The target is a plasmid stabilization system protein from Candidatus Jettenia: MAWTIAFKKDVFKFLDKQDAKVQERIKESLRTLLACLNKGTMPQSEIDIKRLKGKRKGFMRMRIGKIRLLFKIETSLQKVTIYAINGFVAQSRINI

The starting nanobody, numbered sequentially: QVQLVESGGGLVQAGGSLRLSCAVSGRTLSAYLYGWFRQAPGKEREFVATIYKSGRFKLYADSVKGRFTISRDTAKNMVFLQMNSLKIEDTALYYCAVDVNDEEAILFSGGRGDYWGQGTQVTVSS

Predicted structure:
Amino acid sequence: MAWTIAFKKDVFKFLDKQDAKVQERIKESLRTLLACLNKGTMPQSEIDIKRLKGKRKGFMRMRIGKIRLLFKIETSLQKVTIYAINGFVAQSRINI
Amino acid sequence: QVQLVESGGGLVQAGGSLRLSCAVSGRTLSAYLYGWFRQAPGKEREFVATIYKSGRFKLYADSVKGRFTISRDTAKNMVFLQMNSLKIEDTALYYCAVDVNDEEAILFSGGRGDYWGQGTQVTVSS
């Protein structure tokens, strides 16, 4: 598997504080995303993903039940970066 | 700056158990991910397990999930790997590793491994 997933450090701290069921659901959805990306596809029925517009142009959103992940896919780096969970955004200079 | 010393390896029969320990010392305040990796002869090093500094978030390779448990004693600055139901294919040199500097936490590959121990040998016989 050549694709990697990264979390902004403050977003990862937030993930770590979530209960185990939330963490496992996020892990499983991200594993599914990676499997599709490694095949050169995008998930359609497996996970709920949407491209965002307006102020969030260039970002994508994944929905996992009540959980929402804001992320970007950088194909040239084979990297997915998670910028927010349920509206929590890293303290970096991301205006979202 | 960070030193890691593994112990607890040895020879064990298939189906047996071992507990690996990793003593972490030095400038550890920025350490945030601790991991176990292994390398069998003629193979690439592979991820086994990782644990966040809090002791809560854990990730396992599929090949060991359900059989191995990573844990941490923060007071003693120790990381452990409890290995149960050992198989011959678990035979490898086991390394402890830590990540100390990153704006991003990299998952599903177990981190980068900024500092490594010398490894402890685990040999599983039939």

All structures and binding effects described here come from computation rather than measurement.

The first design makes Tyr52Glu+Arg56Gly+Phe57Met in the binder's CDR2. Tyr52 rests against target Phe12 and Asp16, Arg56 forms a salt bridge with Asp16, and Phe57 contacts target Phe12, Leu15, Asp16, Gln23 and Lys27. The combination is predicted to weaken binding sharply. No reliable pose emerges, plausibly because two rings and a salt bridge disappear while an acid arrives beside Asp16.

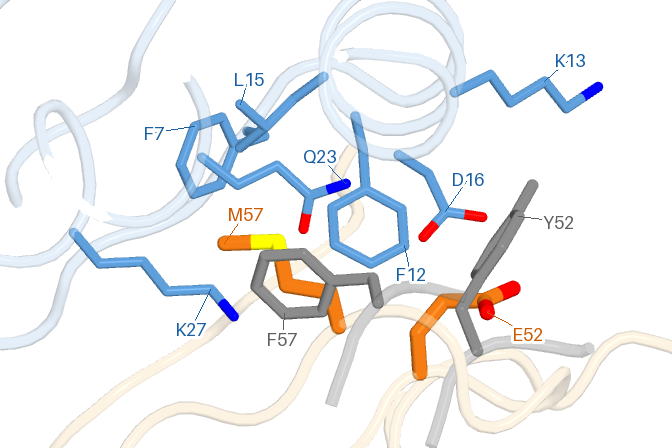
Phe57Met and Tyr52Glu, with old side chains gray, new ones orange and target residues, including Phe12 and Asp16, blue. Here and below, any dashes link polar atoms that lie close in one sampled model; the discussion ignores those that don't recur across predictions.

Ser54Tyr+Arg56Trp replaces two binder residues that hydrogen-bond to target Asp16. It underperforms badly in silico. Tyr54 leans on Asp16, while Trp56 covers target Phe12, Leu15 and Gln23, apparently displacing binder Phe57 from the first two. The added bulk seems a poor trade for polar bonds.

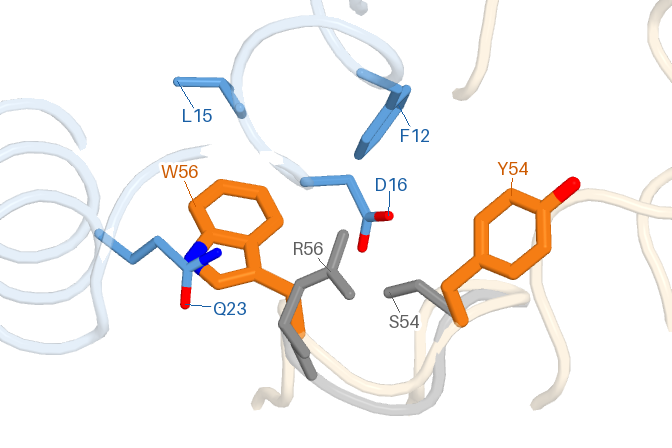
Arg56Trp and Ser54Tyr near target Phe12, Leu15 and Asp16, with the old binder laid onto the new pose.

Phe57Leu+Leu59Phe+Glu104Val changes the Phe57 ring, a leucine against target Lys27 and a CDR3 glutamate bridging target Lys8 and Lys79. Predicted binding is about the same, so the start remains the working design. Leu57 keeps most of the ring's contacts, and Phe59 reaches target Phe12, perhaps offsetting the lost salt bridges.

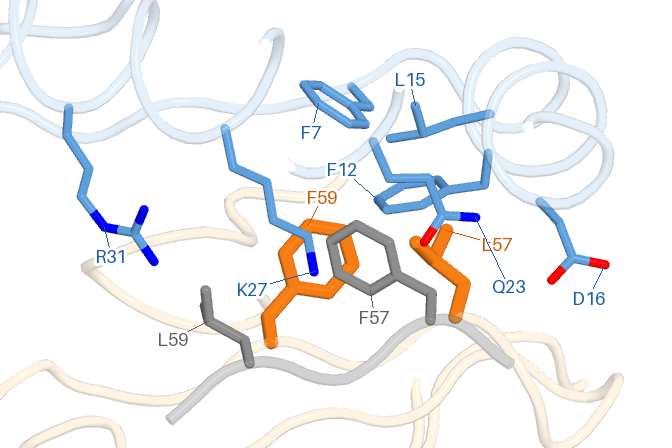
Phe57Leu and Leu59Phe beside target Phe12, Leu15 and Lys27.

Tyr52Ile+Arg56Lys+Phe108Tyr alters two partners of target Asp16 and a CDR3 ring lodged among target Ile5, Lys27, Leu30, Arg31 and Leu34. These mutations are predicted to diminish binding greatly. The complex cannot be modelled confidently, leaving the cause unclear.

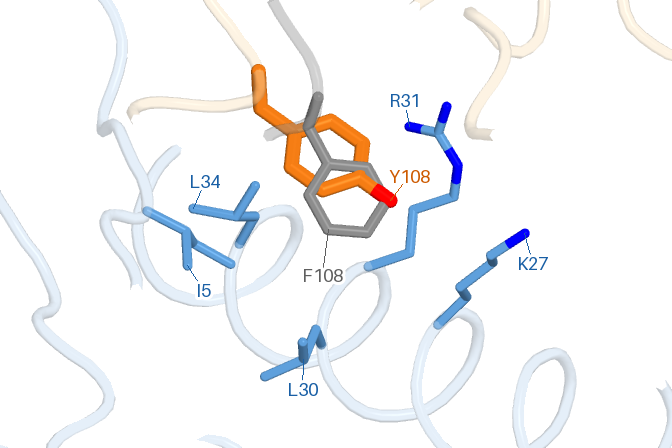
Phe108Tyr among target Ile5, Leu30 and Leu34.

In Phe57His+Asp102Tyr+Ile106Val, Phe57 changes along with two CDR3 residues: Asp102 grazes target Lys9, and Ile106 grazes target Ile5 and Ala6. The design underperforms severely in silico and has no dependable pose. Histidine may be too polar for the patch around target Phe12 and Leu15.

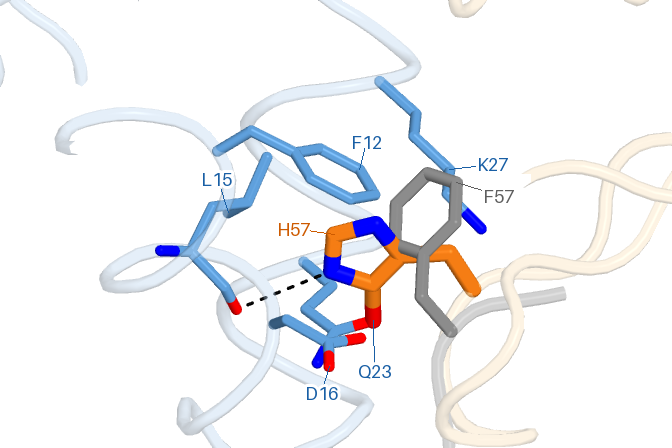
Phe57His near target Phe12, Leu15 and Gln23.

Binder Lys58 hydrogen-bonds through its backbone to target Lys27, while Ala105 pairs with the backbone of target Phe7 and touches Phe12. Lys58Pro+Ala105Thr is predicted to weaken binding greatly. No trustworthy pose results, but proline, which is rigid and lacks an amide hydrogen, could distort CDR2.

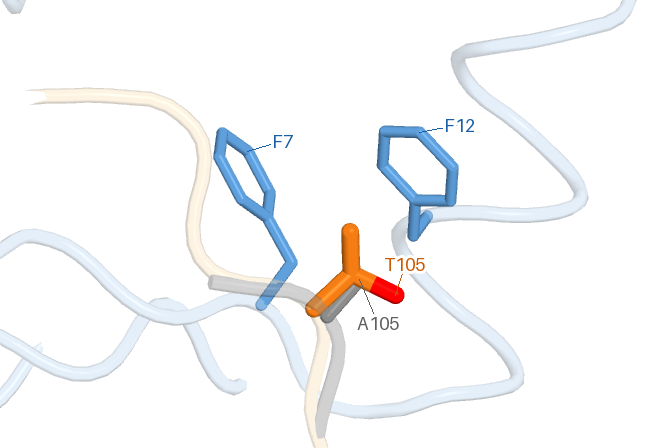
Ala105Thr beside target Phe7 and Phe12.

Ala105Ile+Ile106Tyr enlarges that same alanine and the isoleucine skimming target Ile5 and Ala6. The pair is predicted to strengthen binding and becomes the working design. Ile105 keeps the backbone bond and adds target Lys9 to its contacts. Tyr106 lies against target Thr4, Ala6 and Lys79, hydrogen-bonding to the lysine. Together they probably cover the target's strand more fully.

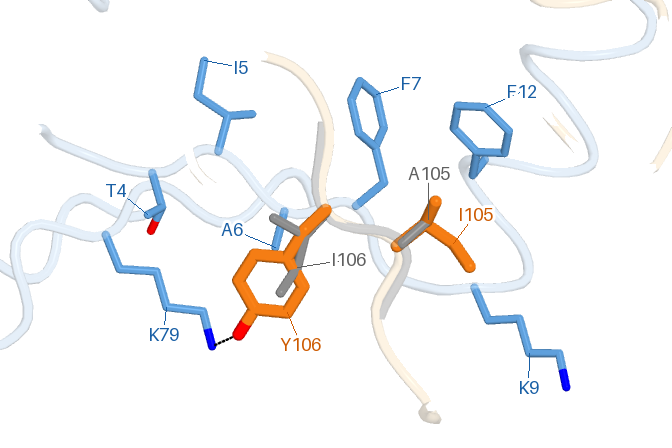
Ala105Ile and Ile106Tyr with target Thr4, Ala6, Lys9, Phe12 and Lys79.

Phe57Trp+Asp102Tyr changes the ring on target Phe12 and Leu15 and the aspartate near target Lys9. It underperforms in silico. Trp57 keeps the packing but loses the backbone hydrogen bond to target Asp16, and Tyr102 gains nothing. Binder Asp62 and Leu107 also lose bonds to target Arg31 and Ile5, respectively, suggesting that the larger ring unsettles the fit.

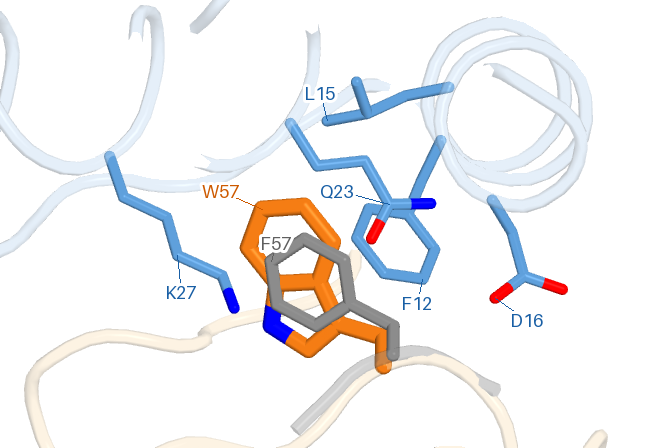
Phe57Trp near target Phe12, Leu15 and Asp16.

Glu104Asp+Tyr106Phe+Leu107Asp alters both partners of target Lys79 and a leucine that pairs with target Ile5 and touches Phe7 and Phe12. Binding is predicted to diminish steeply. The pose shifts, the Lys79 contacts vanish, and binder positions 103, 105 and 107 lose their backbone pairing. Putting a charge where leucine met two aromatic rings is a likely contributor.

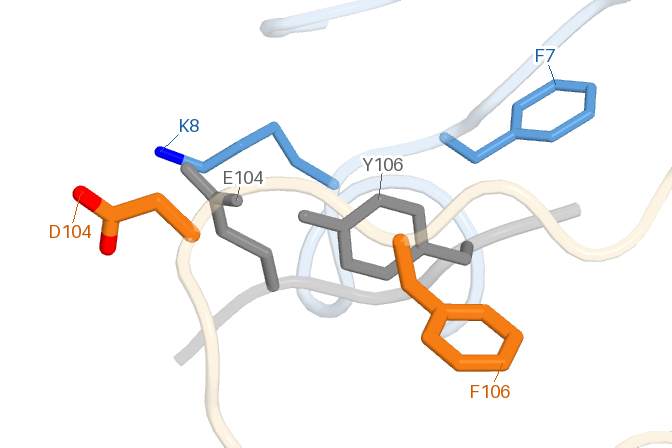
Glu104Asp and Tyr106Phe near target Phe7 and Lys8, with the old binder laid onto the new pose.

Tyr32Asn+Lys58Thr+Asp102Glu involves a CDR1 tyrosine without steady contact, the backbone partner of target Lys27 and the aspartate grazing target Lys9. This design outperforms in silico, and all three mutations carry forward. Thr58 keeps its bond, Asn32 and Glu102 only brush Lys9, and binder Arg56 loses a hydrogen bond to the backbone of target Asp16. These contacts do not explain the gain.

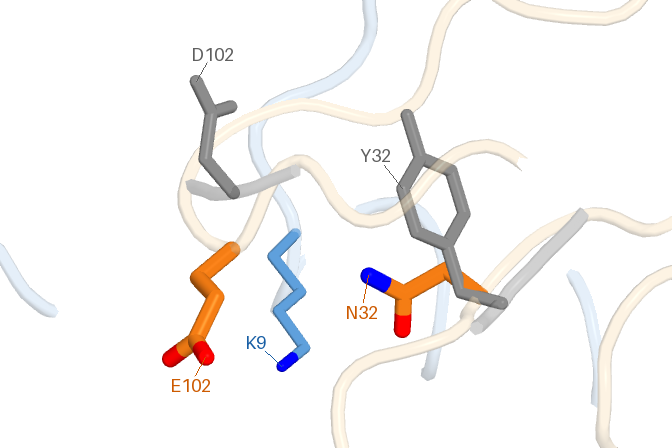
Asp102Glu and Tyr32Asn around target Lys9.

Arg56His+Thr58Trp+Ile105Leu replaces residues that engage target Asp16, Lys27, and Phe7, Lys9 and Phe12, respectively. It is predicted to weaken binding. Trp58 retains the backbone bond, but His56 gives up the salt bridge, Leu105 leaves Lys9, and binder Phe57 loses its bond to Asp16. A looser hold on that aspartate may be part of the cost.

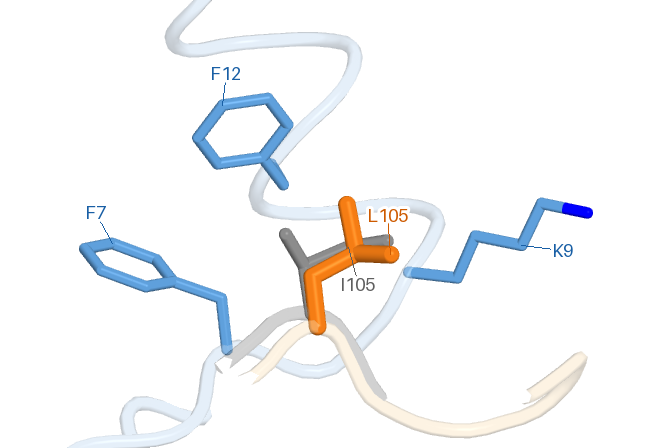
Ile105Leu beside target Phe7, Lys9 and Phe12.

Tyr52Val+Leu107Ile+Phe108Tyr changes two residues on target Phe12 and the ring beside target Leu30 and Leu34. In silico, it underperforms by a wide margin. Ile107 preserves its contacts and Tyr108 hydrogen-bonds to the backbone of target Lys27, but Val52 no longer reaches target Asp16, and binder Phe57 loses its bond there. Tyr52 may help brace CDR2.

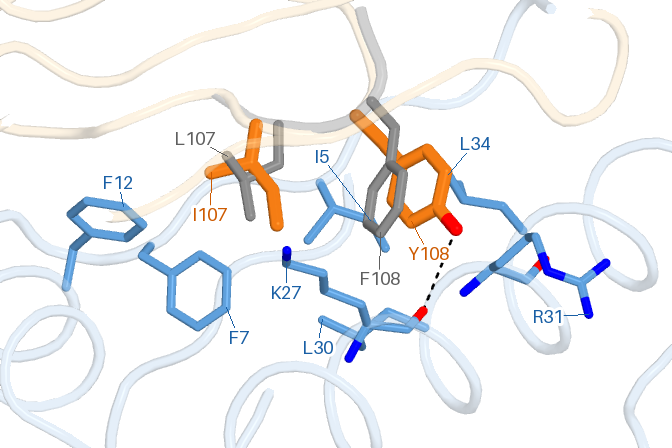
Phe108Tyr and Leu107Ile among target Ile5, Phe7, Phe12 and Leu30.

Ala31Ile+Tyr34Val+Glu102Pro alters two CDR1 residues with no lasting contact and the glutamate brushing target Lys9. Predicted binding barely moves, and the working design stays. The new residues remain just as peripheral, which probably explains the tolerance.

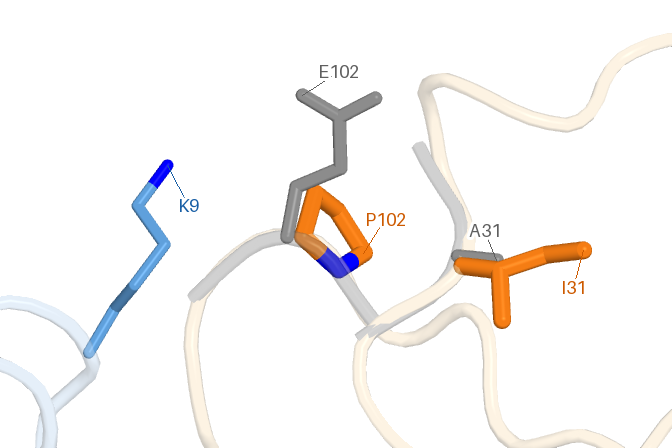
Glu102Pro and Ala31Ile with target Lys9.

Tyr52Asp+Arg56Ile swaps the ring on target Phe12 and Asp16 and the arginine paired with Asp16. The pair is predicted to diminish binding drastically. No credible pose is found, consistent with removing a positive charge and adding a negative one beside an aspartate.

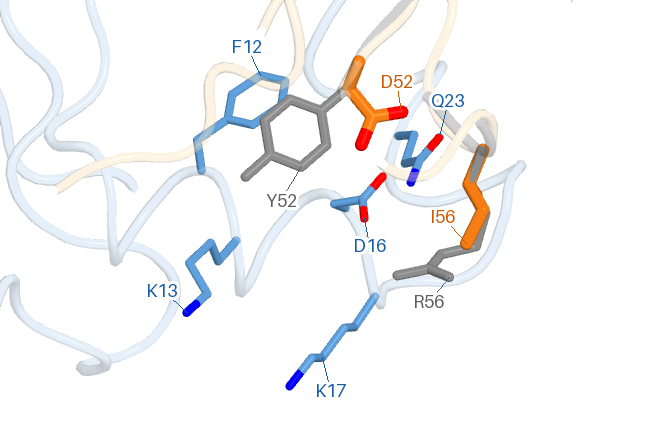
Tyr52Asp and Arg56Ile near target Phe12 and Asp16, laid onto the earlier design's pose.

Tyr52Ile+Ser54Lys+Leu59Tyr changes two neighbours of target Asp16 and the leucine on target Lys27. It underperforms heavily in silico. Tyr59 adds contact with target Arg31, but Ile52 touches only target Phe12, Lys54 loses serine's hydrogen bond, and binder Arg56 loses its salt bridge. Asp16 seems to need well-placed partners more than extra positive charge.

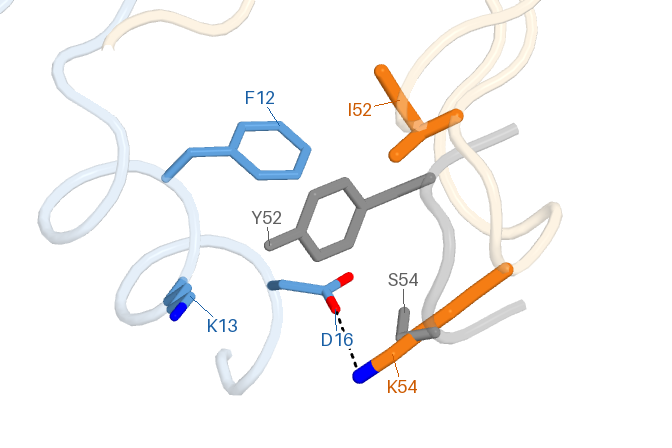
Tyr52Ile and Ser54Lys beside target Phe12, Lys13 and Asp16.

Binder Glu102 skims target Lys9, while Gly110 makes no stable contact. Glu102Pro+Gly110Asp leaves predicted binding essentially unchanged and is not kept. Neither new residue gains a contact, and binder Phe108 loses its packing against target Lys27 and Leu30, apparently at little cost.

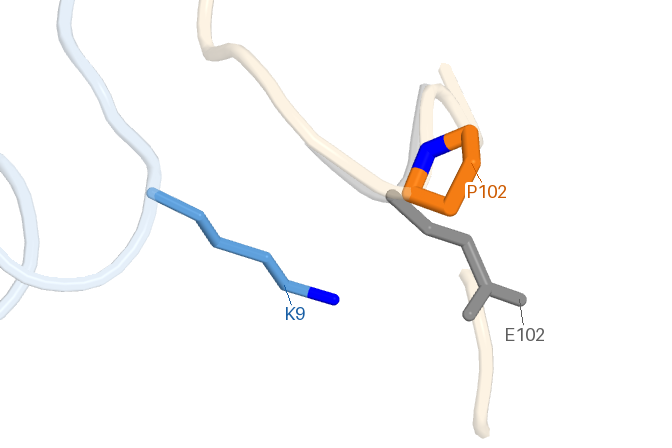
Glu102Pro next to target Lys9.

Arg56Glu+Phe57His replaces the salt-bridge partner of target Asp16 and the ring over target Phe12 and Leu15. Binding is predicted to weaken severely. The pose is uncertain, though charge repulsion and poorer hydrophobic packing are both plausible causes.

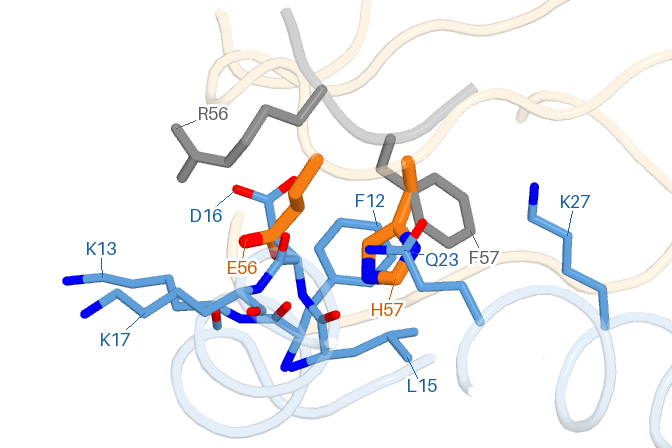
Phe57His and Arg56Glu near target Phe12, Leu15 and Asp16, laid onto the earlier design's pose.

Thr58Lys+Ile105Val+Tyr106Ile changes the backbone partners of target Lys27 and Phe7 and the tyrosine bonded to target Lys79. It performs on a par in silico and is set aside. Lys58 and Val105 keep their contacts, but Ile106 only skims the strand. A new backbone hydrogen bond from binder Asn101 to target Lys9 may help offset this and the lost salt bridges to target Lys8 and Arg31.

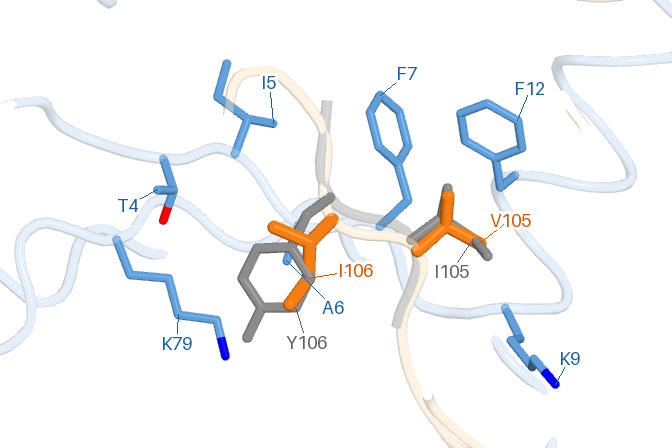
Ile105Val and Tyr106Ile with target Ala6, Phe7, Lys9 and Lys79.

Leu29Ser+Ile105Val+Gly113Tyr alters two residues without steady contacts and the isoleucine on target Phe7, Lys9 and Phe12. It is predicted to boost binding and becomes the working design. Val105 keeps those contacts, and binder Asn32 and Asn101 gain hydrogen bonds to Lys9, although binder Asp62 loses its salt bridge to target Arg31. Ser29 and Tyr113 do not engage the target, so any contribution is probably through loop shape.

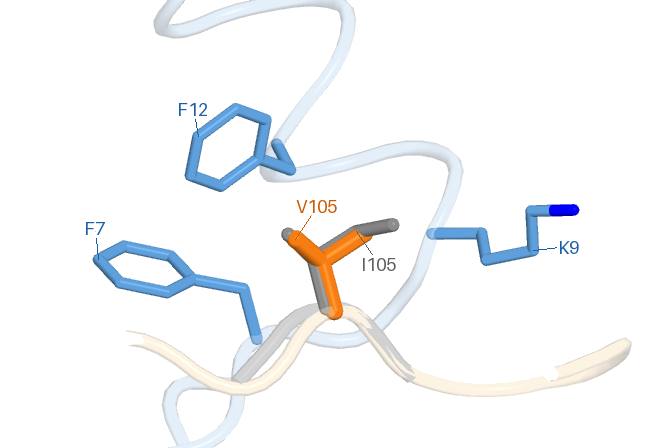
Ile105Val beside target Phe7, Lys9 and Phe12.

The best design carries Leu29Ser+Tyr32Asn+Lys58Thr+Asp102Glu+Ala105Val+Ile106Tyr+Gly113Tyr. It far outperforms the start in silico and has a confidently modelled interface.

Its sequence: QVQLVESGGGLVQAGGSLRLSCAVSGRTSSANLYGWFRQAPGKEREFVATIYKSGRFTLYADSVKGRFTISRDTAKNMVFLQMNSLKIEDTALYYCAVDVNEEEVYLFSGGRYDYWGQGTQVTVSS

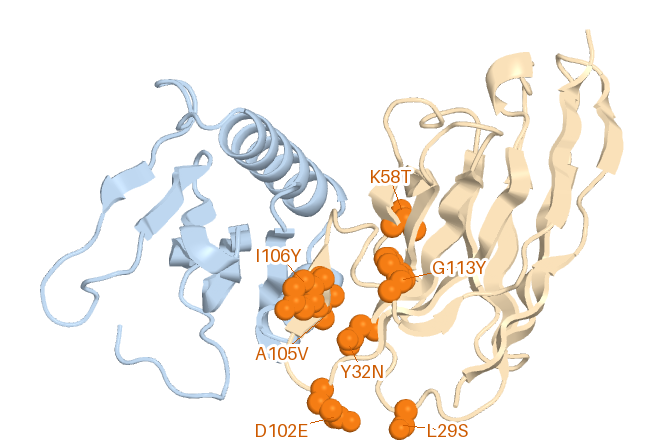
The final complex, with the target pale blue, the binder pale orange and side chains that differ from the start as orange spheres.

The predictions favor a binder that holds the target's helices with CDR2 and follows its strand with CDR3, although the mutations came in groups and individual roles are inferred. In CDR2, they favor aromatic Tyr52, small polar Ser54 and positive Arg56 around target Asp16. Binder position 57 suits phenylalanine, or possibly leucine, against target Phe12 and Leu15.

In CDR3, they favor backbone pairing from positions 103, 105 and 107 to target Lys9, Phe7 and Ile5. The preferred binder side chains are glutamate at 104 for target Lys8 and Lys79, valine or isoleucine at 105, tyrosine at 106, and hydrophobic Leu107 and Phe108. Peripheral positions such as 31, 102 and 110 appear more forgiving. The predictions argue against shrinking Tyr52, enlarging Ser54 or replacing Arg56, and against histidine or tryptophan at 57, proline at 58, and acids at 52, 56 or 107.